Q: The target is a carboxypeptidase regulatory-like domain-containing protein from Bdellovibrionota: MKFVLFLLLFTLGAHASDSTIEGKVSIPADCSKKAMVWLSLDKENYKERLLLMHTEVPQGGTYRFYVKPGNYQVRASDESGCEFMKRVQVKGPQIENIQLVKK

The starting binder is a nanobody, numbered sequentially along its chain: QVQLQESGGGLVQAGGSLRLSCAASGNTSNIFEMGWYRQAPGKEREFVAGIDIGFKKNYADSVKGRFTISRDNAKNTVYLQMNSLKPEDTAVYYCAVKLGLGRLPTGTPDYWGQGTQVTVSS

Co-folded model of the target and the binder:
């Protein structure tokens, strides 16, 4: 991804409020063929962990979320109980590959 | 706004099975949990089952092992498979949706369906 594009194309108005989290989703063979990937605020109180965005991604597929800088949880789950979670601090565009694990 | 359309209710003999469906339409992008409540005549509405966007399930003790909740996120639809039905399961079953995080039944649903009648004869 060309991170400089937003900054260069708009000398005054670089869209610094728009960052990305993106990556590849790996789902083990003994899991489902697809997973739900979602993003929430990173809050200790679960009632404050607002669901921000979500997408369904097949094994080997990619996801991309457009977000402001901030603290988030990236999660994925499938119907079989395979899952992934990572707390991420977004400062700019970043890659967060997802590897579901059977629990 | 979210609209909920239930189907699959009816009359069944004790020991029988039914499958309820509920499709959500409208502004569905922030639906975190979908679930079912029921209300028998003269009783308060009670939680039956819920399933969140990550497929975590929650059941009332009275239905565990007999009812199975599932969801199809592509169709914004929740299902309740009801097996080994008892006369005590007779009620109007309501689809419910919660937009924010927080699990049913602790969290309060934001939208309700119209209800579908389930009648279990002895």
């Amino acid at each position: 991804m060309k991170f400089v594009l937003f900054l260069l194309l708009f000398t005054l108005g670089a869209h610094a409020s728009d960052s990305t989290i993106e990556g590849k989703v790996s789902i083990p063979a003994d899991c489902s063929k697809k997973a739900m990937v979602w993003l929430s605020l990173d809050k200790e109180n679960y009632k404050e962990r607002l669901l921000l965005m979500h997408t369904e991604v097949p094994q080997g597929g990619t996801y991309r979320f457009y977000v402001k800088p901030g603290n988030y949880q990236v999660r994925a789950s499938d119907e079989s109980g395979c899952e992934f979670m990572k707390r991420v601090q977004v400062k700019g565009p970043q890659i967060e590959n997802i590897q579901l694990v059977k629990k | 706004q979210v609209q909920l359309q239930e189907s699959g209710g009816g009359l069944v003999q004790a020991g029988g099975s039914l499958r309820l469906s509920c499709a959500a339409s409208g502004n569905t992008s922030n639906i975190f949990e979908m679930g079912w409540y029921r209300q028998a005549p003269g009783k308060e509405r009670e939680f039956v089952a819920g399933i969140d966007i990550g497929f975590k399930k929650n059941y009332a003790d009275s239905v565990k092992g007999r009812f199975t909740i599932s969801r199809d996120n592509a169709k914004n639809t929740v299902y309740l498979q009801m097996n080994s039905l008892k006369p005590e399961d007779t009620a109007v079953y309501y689809c419910a949706v919660k937009l924010g995080l927080g699990r049913l039944p602790t969290g309060t649903p934001d939208y309700w369906g119209q209800g579908t009648q389930v009648t279990v004869s002895s």

How does it sit?

A: All structures and binding effects here are computed predictions, not measurements. In CDR1, the Ser29 backbone hydrogen-bonds to target His54, Asn30 bonds to the backbone of target Leu51, and Phe32 rests against that leucine. In CDR2, Ile53 meets target strand residues Met36, Trp38 and His54, while Phe55 covers target Ser77, Asp78 and Glu79. Framework Asn73 touches target Met36, and Leu101 in CDR3 lies along the target's Arg49–Leu51 loop.

Q: What does phenylalanine in place of the binder's Ile53 do?

A: It brings a large predicted loss. Isoleucine fits against target Met36, Trp38 and His54, but the variant has no reliable pose. The ring may be too bulky there.

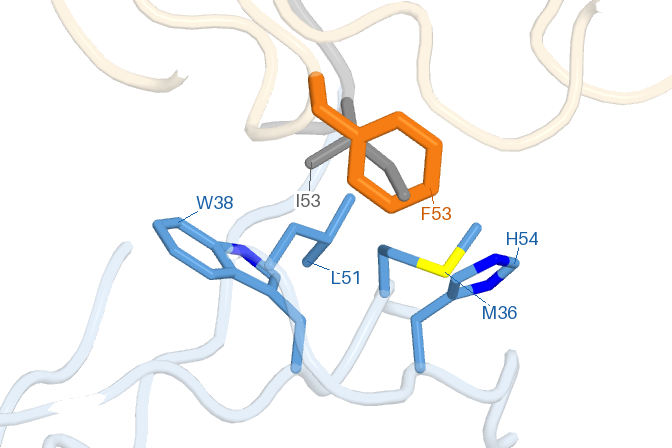
Phenylalanine (orange) in place of Ile53 (gray), with target Met36, Trp38 and His54 in blue. The close-ups each come from a single predicted structure, whose polar contacts are dashed; only those that persist from model to model count as bonds in the text.

Q: And asparagine in place of Phe55?

A: Computed binding goes down. The ring lies across target Ser77 to Glu79, and without it the model cannot place the binder confidently. Even this polar patch seems to favor a broad side chain.

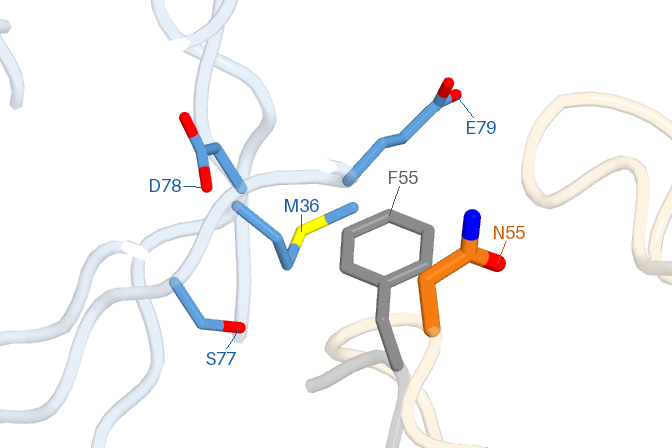
Asparagine in place of Phe55, with target Ser77, Asp78 and Glu79.

Q: What about serine in place of Gly54, between those positions?

A: That is expected to hurt badly. Glycine only grazes target Trp38, Ser77 and Asp78, yet serine leaves the pose uncertain. The loop may need glycine's small size or backbone freedom.

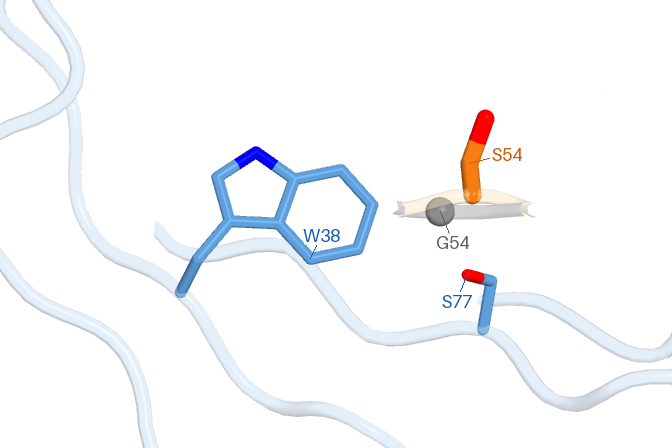
Serine in place of Gly54, with target Trp38 and Ser77.

Q: In CDR3, how does phenylalanine in place of Leu101 fare?

A: Computed binding is about the same. The ring keeps target Arg49 and trades target Leu50 and Leu51 for Tyr46, apparently an even exchange.

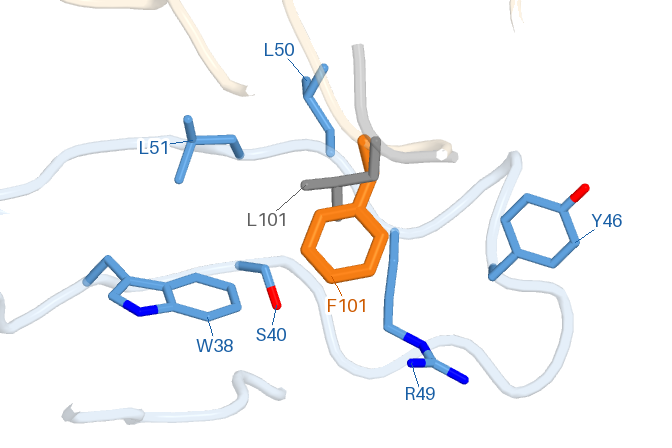
Phenylalanine in place of Leu101, with target Tyr46 and Arg49.

Q: Suppose a trial pairs serine in place of Asn30 with arginine in place of Lys98?

A: The prediction hardly moves. Serine loses the bond to target Leu51's backbone, while the binder's Gly54 backbone gains one to target Ser77, perhaps compensating. Neither residue at CDR3 position 98 steadily contacts the target.

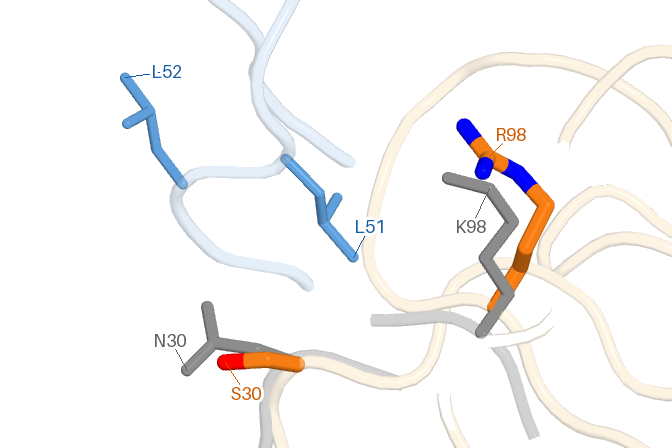
Serine in place of Asn30 and arginine in place of Lys98, with target Leu51 and Leu52.

Q: And isoleucine in place of Leu101?

A: There is no clear predicted gain or loss. Both hydrophobic isomers lie against target Arg49, Leu50 and Leu51.

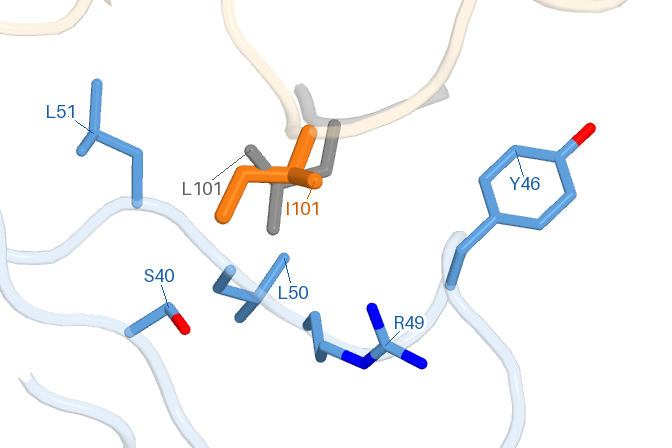
Isoleucine in place of Leu101, with target Arg49, Leu50 and Leu51.

Q: What about threonine in place of Gly54 with asparagine in place of Phe55?

A: The pair is much less likely to bind, by the model. No dependable pose replaces the original fit against target Ser77 to Glu79. This agrees with the earlier losses at both positions, though threonine's share is not isolated.

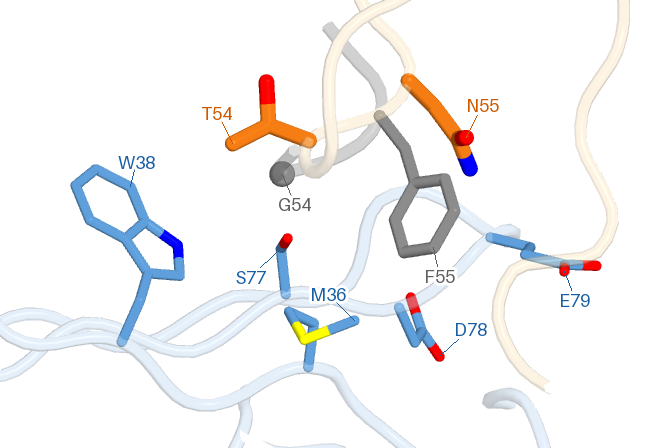
Threonine in place of Gly54 and asparagine in place of Phe55, with target Trp38 and Ser77 to Glu79.

Q: And tryptophan in place of Phe32 with leucine in place of Ile53?

A: Computed binding holds level. Leucine keeps target Met36 and His54 but exchanges Trp38 for Leu51, while the new tryptophan adds target Trp38 to its Leu51 contact. Together they appear to cover the same patch.

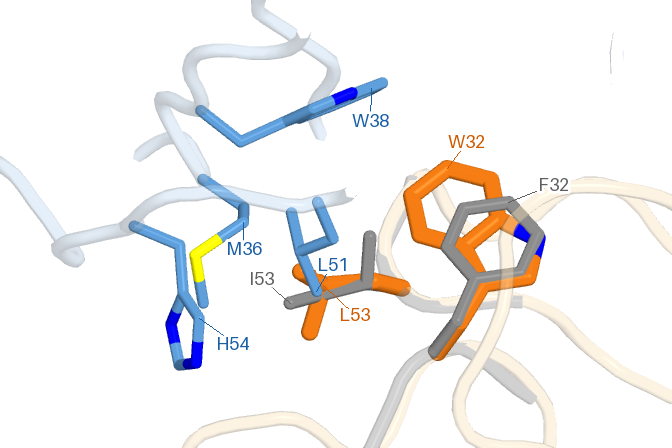
Tryptophan in place of Phe32 and leucine in place of Ile53, with target Trp38 and Leu51.

Q: How about threonine in place of Ile53?

A: It is predicted to bind far more weakly, with no convincing pose. Threonine branches like isoleucine but is smaller and polar, probably a poor match for target Met36 and Trp38.

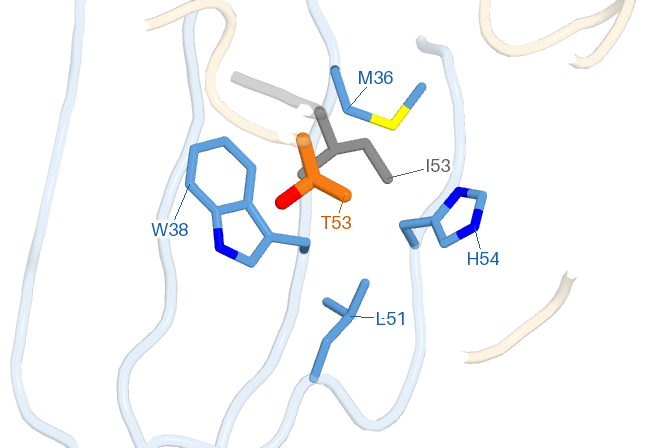
Threonine in place of Ile53, with target Met36, Trp38 and His54.

Q: What does valine in place of Thr106 do in CDR3?

A: It is expected to make little difference. Either residue only brushes target Tyr46, so the hydroxyl seems dispensable.

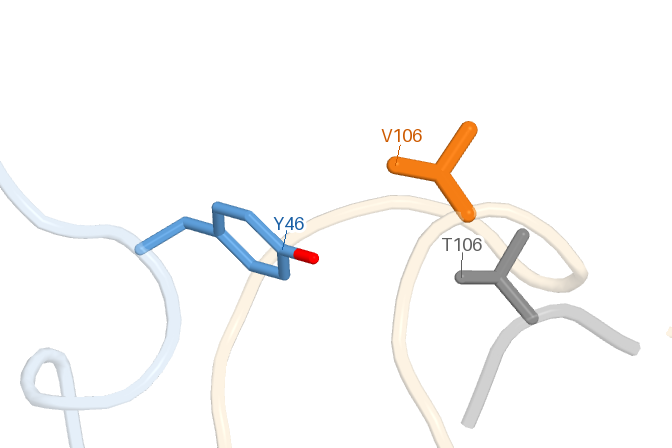
Valine in place of Thr106, with target Tyr46.

Q: And tryptophan in place of Phe55?

A: This is a predicted gain, and it replaces the starting design as the current lead. The larger ring keeps target Asp78 and Glu79 and trades Ser77 for Met36, plausibly burying more hydrophobic surface. Elsewhere, binder Phe32 gains target Trp38, and binder Leu101 gains target Ser40.

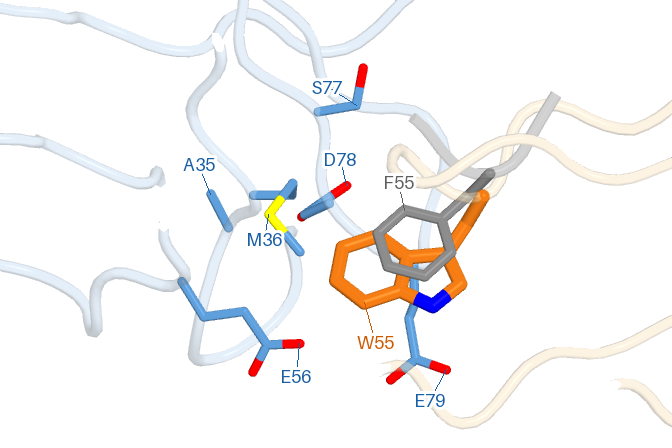
Tryptophan in place of Phe55, with target Met36, Asp78 and Glu79.

Q: On that lead, what about valine in place of Ile53 with leucine in place of Gly102?

A: Computed binding drops. Valine keeps target Trp38 and Leu51 but loses Met36 and His54, and position 102 loses its faint touch on target Tyr46. The pose shifts: binder Asn73 hydrogen-bonds to target Glu56, while binder Leu101 leaves target Ser40 and Arg49. Either substitution could be responsible.

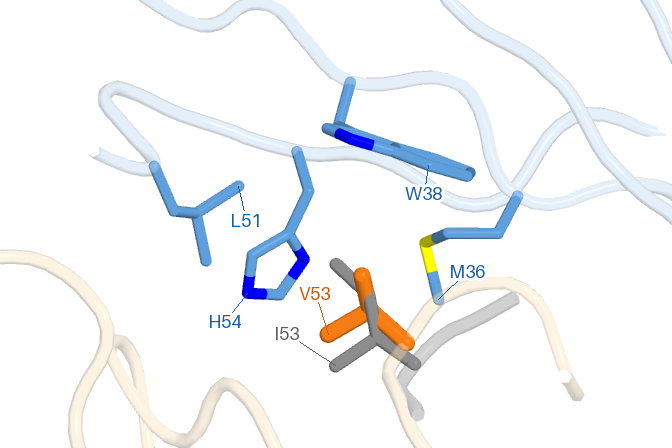
Valine in place of Ile53, with target Met36, Trp38, Leu51 and His54.

Q: And phenylalanine in place of Ile53, now alongside Trp55?

A: Again the predicted loss is large. Isoleucine's fit against target Met36, Trp38, Leu51 and His54 gives way to an uncertain pose, suggesting there is still no room for a ring.

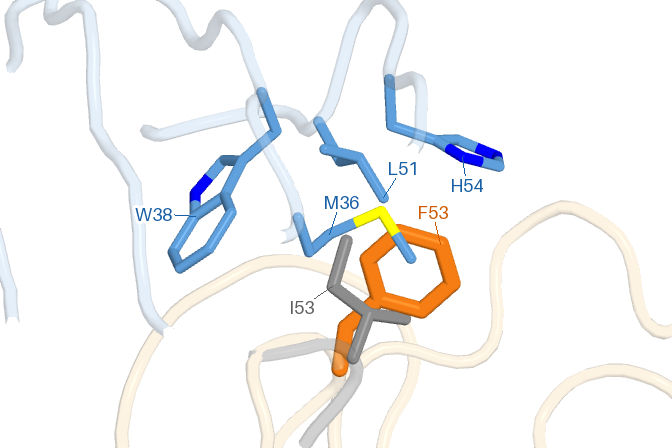
Phenylalanine in place of Ile53, with target Met36, Trp38, Leu51 and His54.

Q: What about serine in place of Leu99 in CDR3?

A: It is predicted to bind more tightly, and joins Trp55 in the current lead. Leucine makes no lasting contact, whereas serine's backbone hydrogen-bonds to the backbone of target Leu51. A small side chain may let the loop settle closer.

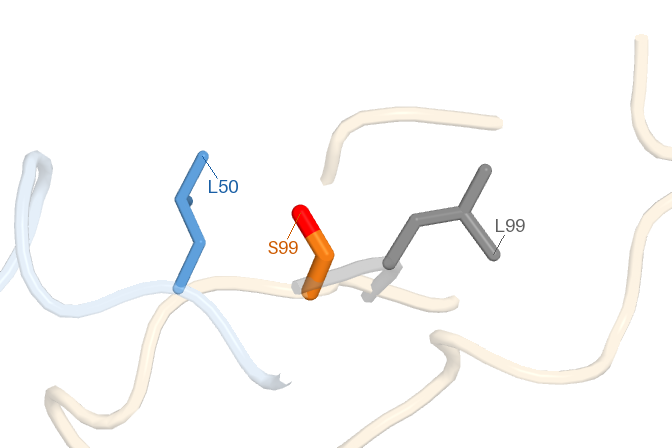
Serine in place of Leu99, with target Leu50.

Q: Then asparagine in place of Ser99?

A: Computed binding is little changed, so serine stays. The bond to target Leu51 fades to a slight touch, so that bond alone probably does not explain serine's advantage over leucine.

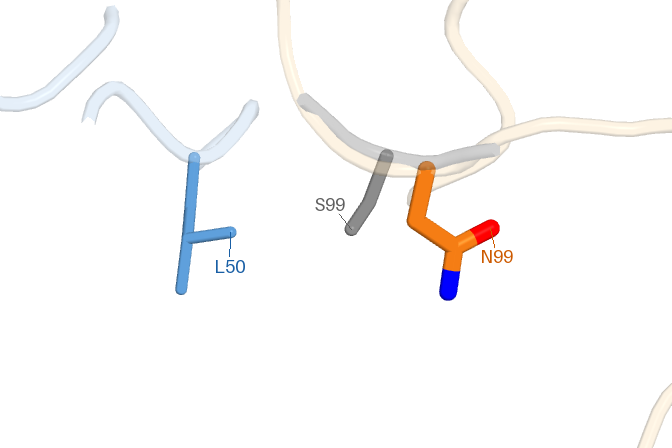
Asparagine in place of Ser99, with target Leu50.

Q: And asparagine in place of Leu101?

A: The predicted effect is neutral. Asparagine gives up packing against target Ser40, Leu50 and Leu51 but keeps the packing and backbone pairing with Arg49. New hydrogen bonds to target Ser40 and the Arg49 backbone may make up the difference.

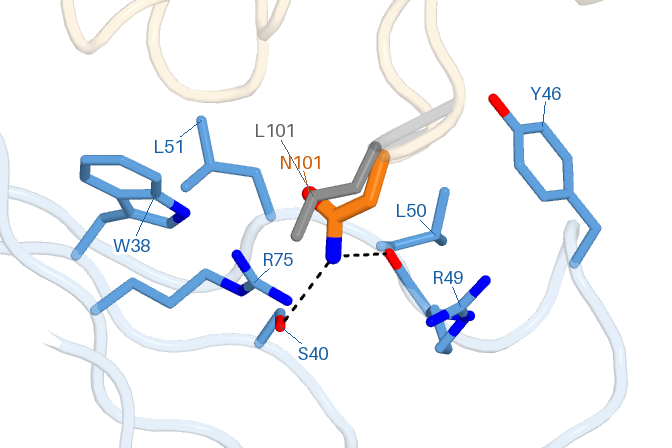
Asparagine in place of Leu101, with target Ser40 and Arg49.

Q: What of serine in place of Gly100 with methionine in place of Leu101?

A: Computed binding goes up, and both enter the current lead. Glycine skims target Tyr46, Arg49 and Leu50, whereas serine rests against target Lys47. Flexible methionine keeps leucine's contacts except target Leu50, and binder Thr106 now nestles against target Tyr46. CDR3 may fit the target's helical stretch better, but neither substitution can be credited alone.

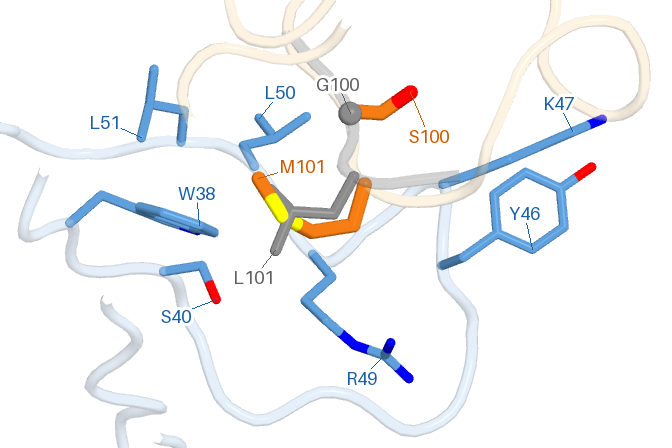
Serine in place of Gly100 and methionine in place of Leu101, with target Tyr46, Lys47 and Arg49.

Q: How does leucine in place of Thr106 fare?

A: Predicted binding stays about level, and threonine remains. Leucine still leans on target Tyr46 but loses the backbone hydrogen bond to it, perhaps offset by its larger nonpolar surface.

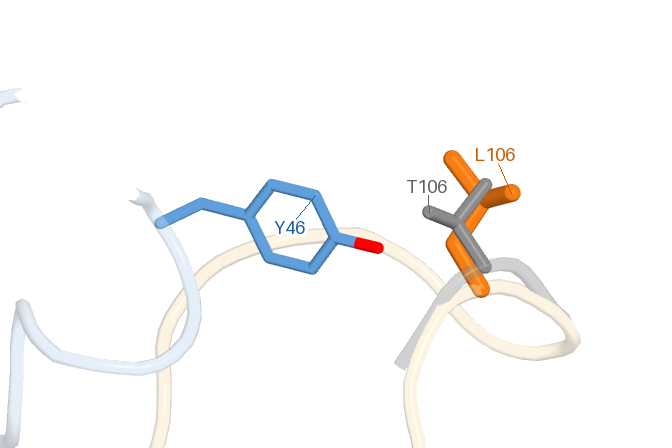
Leucine in place of Thr106, with target Tyr46.

Q: And isoleucine in place of Phe32 with asparagine in place of Ser99?

A: Together they are expected to hurt greatly. Isoleucine keeps target Leu51 but loses Trp38, and asparagine loses the backbone bond to target Leu51. Binder Asn30 releases the backbones of target Leu51 and Leu52, and binder Ser100 leaves target Lys47, although binder Gly54 and Trp55 pick up target Ser77. Asparagine alone is neutral on an earlier lead, which casts suspicion on losing the ring without proving it responsible.

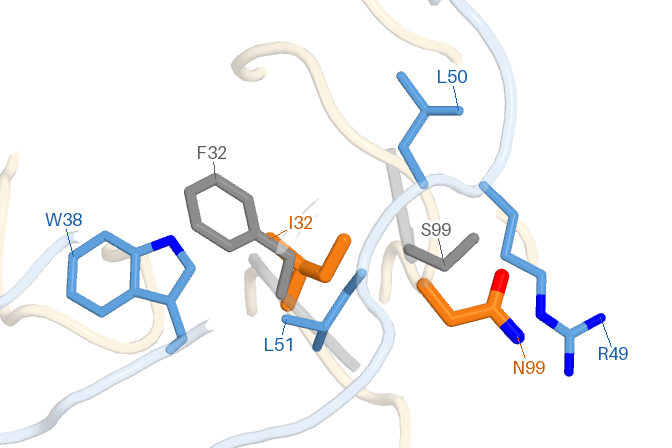
Isoleucine in place of Phe32 and asparagine in place of Ser99, with target Trp38 and Leu51.

Q: Which design comes out best overall?

A: The one carrying Trp55, Ser99, Ser100 and Met101. It has a confidently modelled interface and is predicted to bind far more tightly than the start: QVQLQESGGGLVQAGGSLRLSCAASGNTSNIFEMGWYRQAPGKEREFVAGIDIGWKKNYADSVKGRFTISRDNAKNTVYLQMNSLKPEDTAVYYCAVKSSMGRLPTGTPDYWGQGTQVTVSS

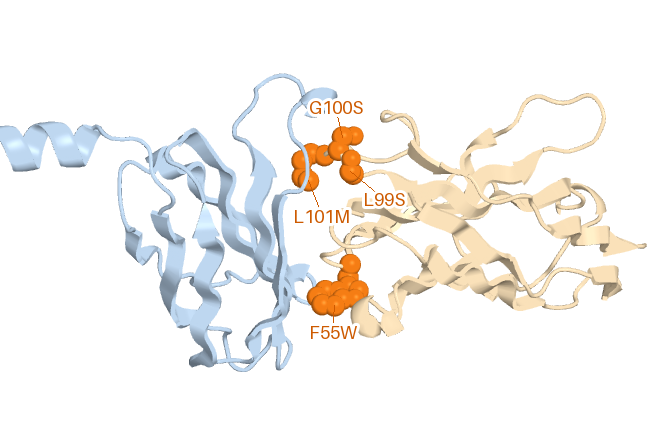
The final complex, with the target pale blue, the binder pale orange and the substituted side chains as orange spheres.

Q: So what does this target want from a binder?

A: The predictions favor hydrophobic cover over target Met36, Trp38 and Leu51. On the binder, that means an aromatic at 32, isoleucine at 53 (or leucine, when paired with Trp32), glycine at 54 and tryptophan at 55. Binder Ser29 and Asn30 add hydrogen bonds alongside.

In CDR3, they favor a small polar residue at 99 and the Ser100–Met101 pair, following the target from Tyr46 to Leu51. Binder positions 101 and 106 tolerate varied side chains. CDR2 is much stricter, and the predictions argue against a ring or a small polar residue at 53, added bulk at 54, and giving up the aromatic at 55.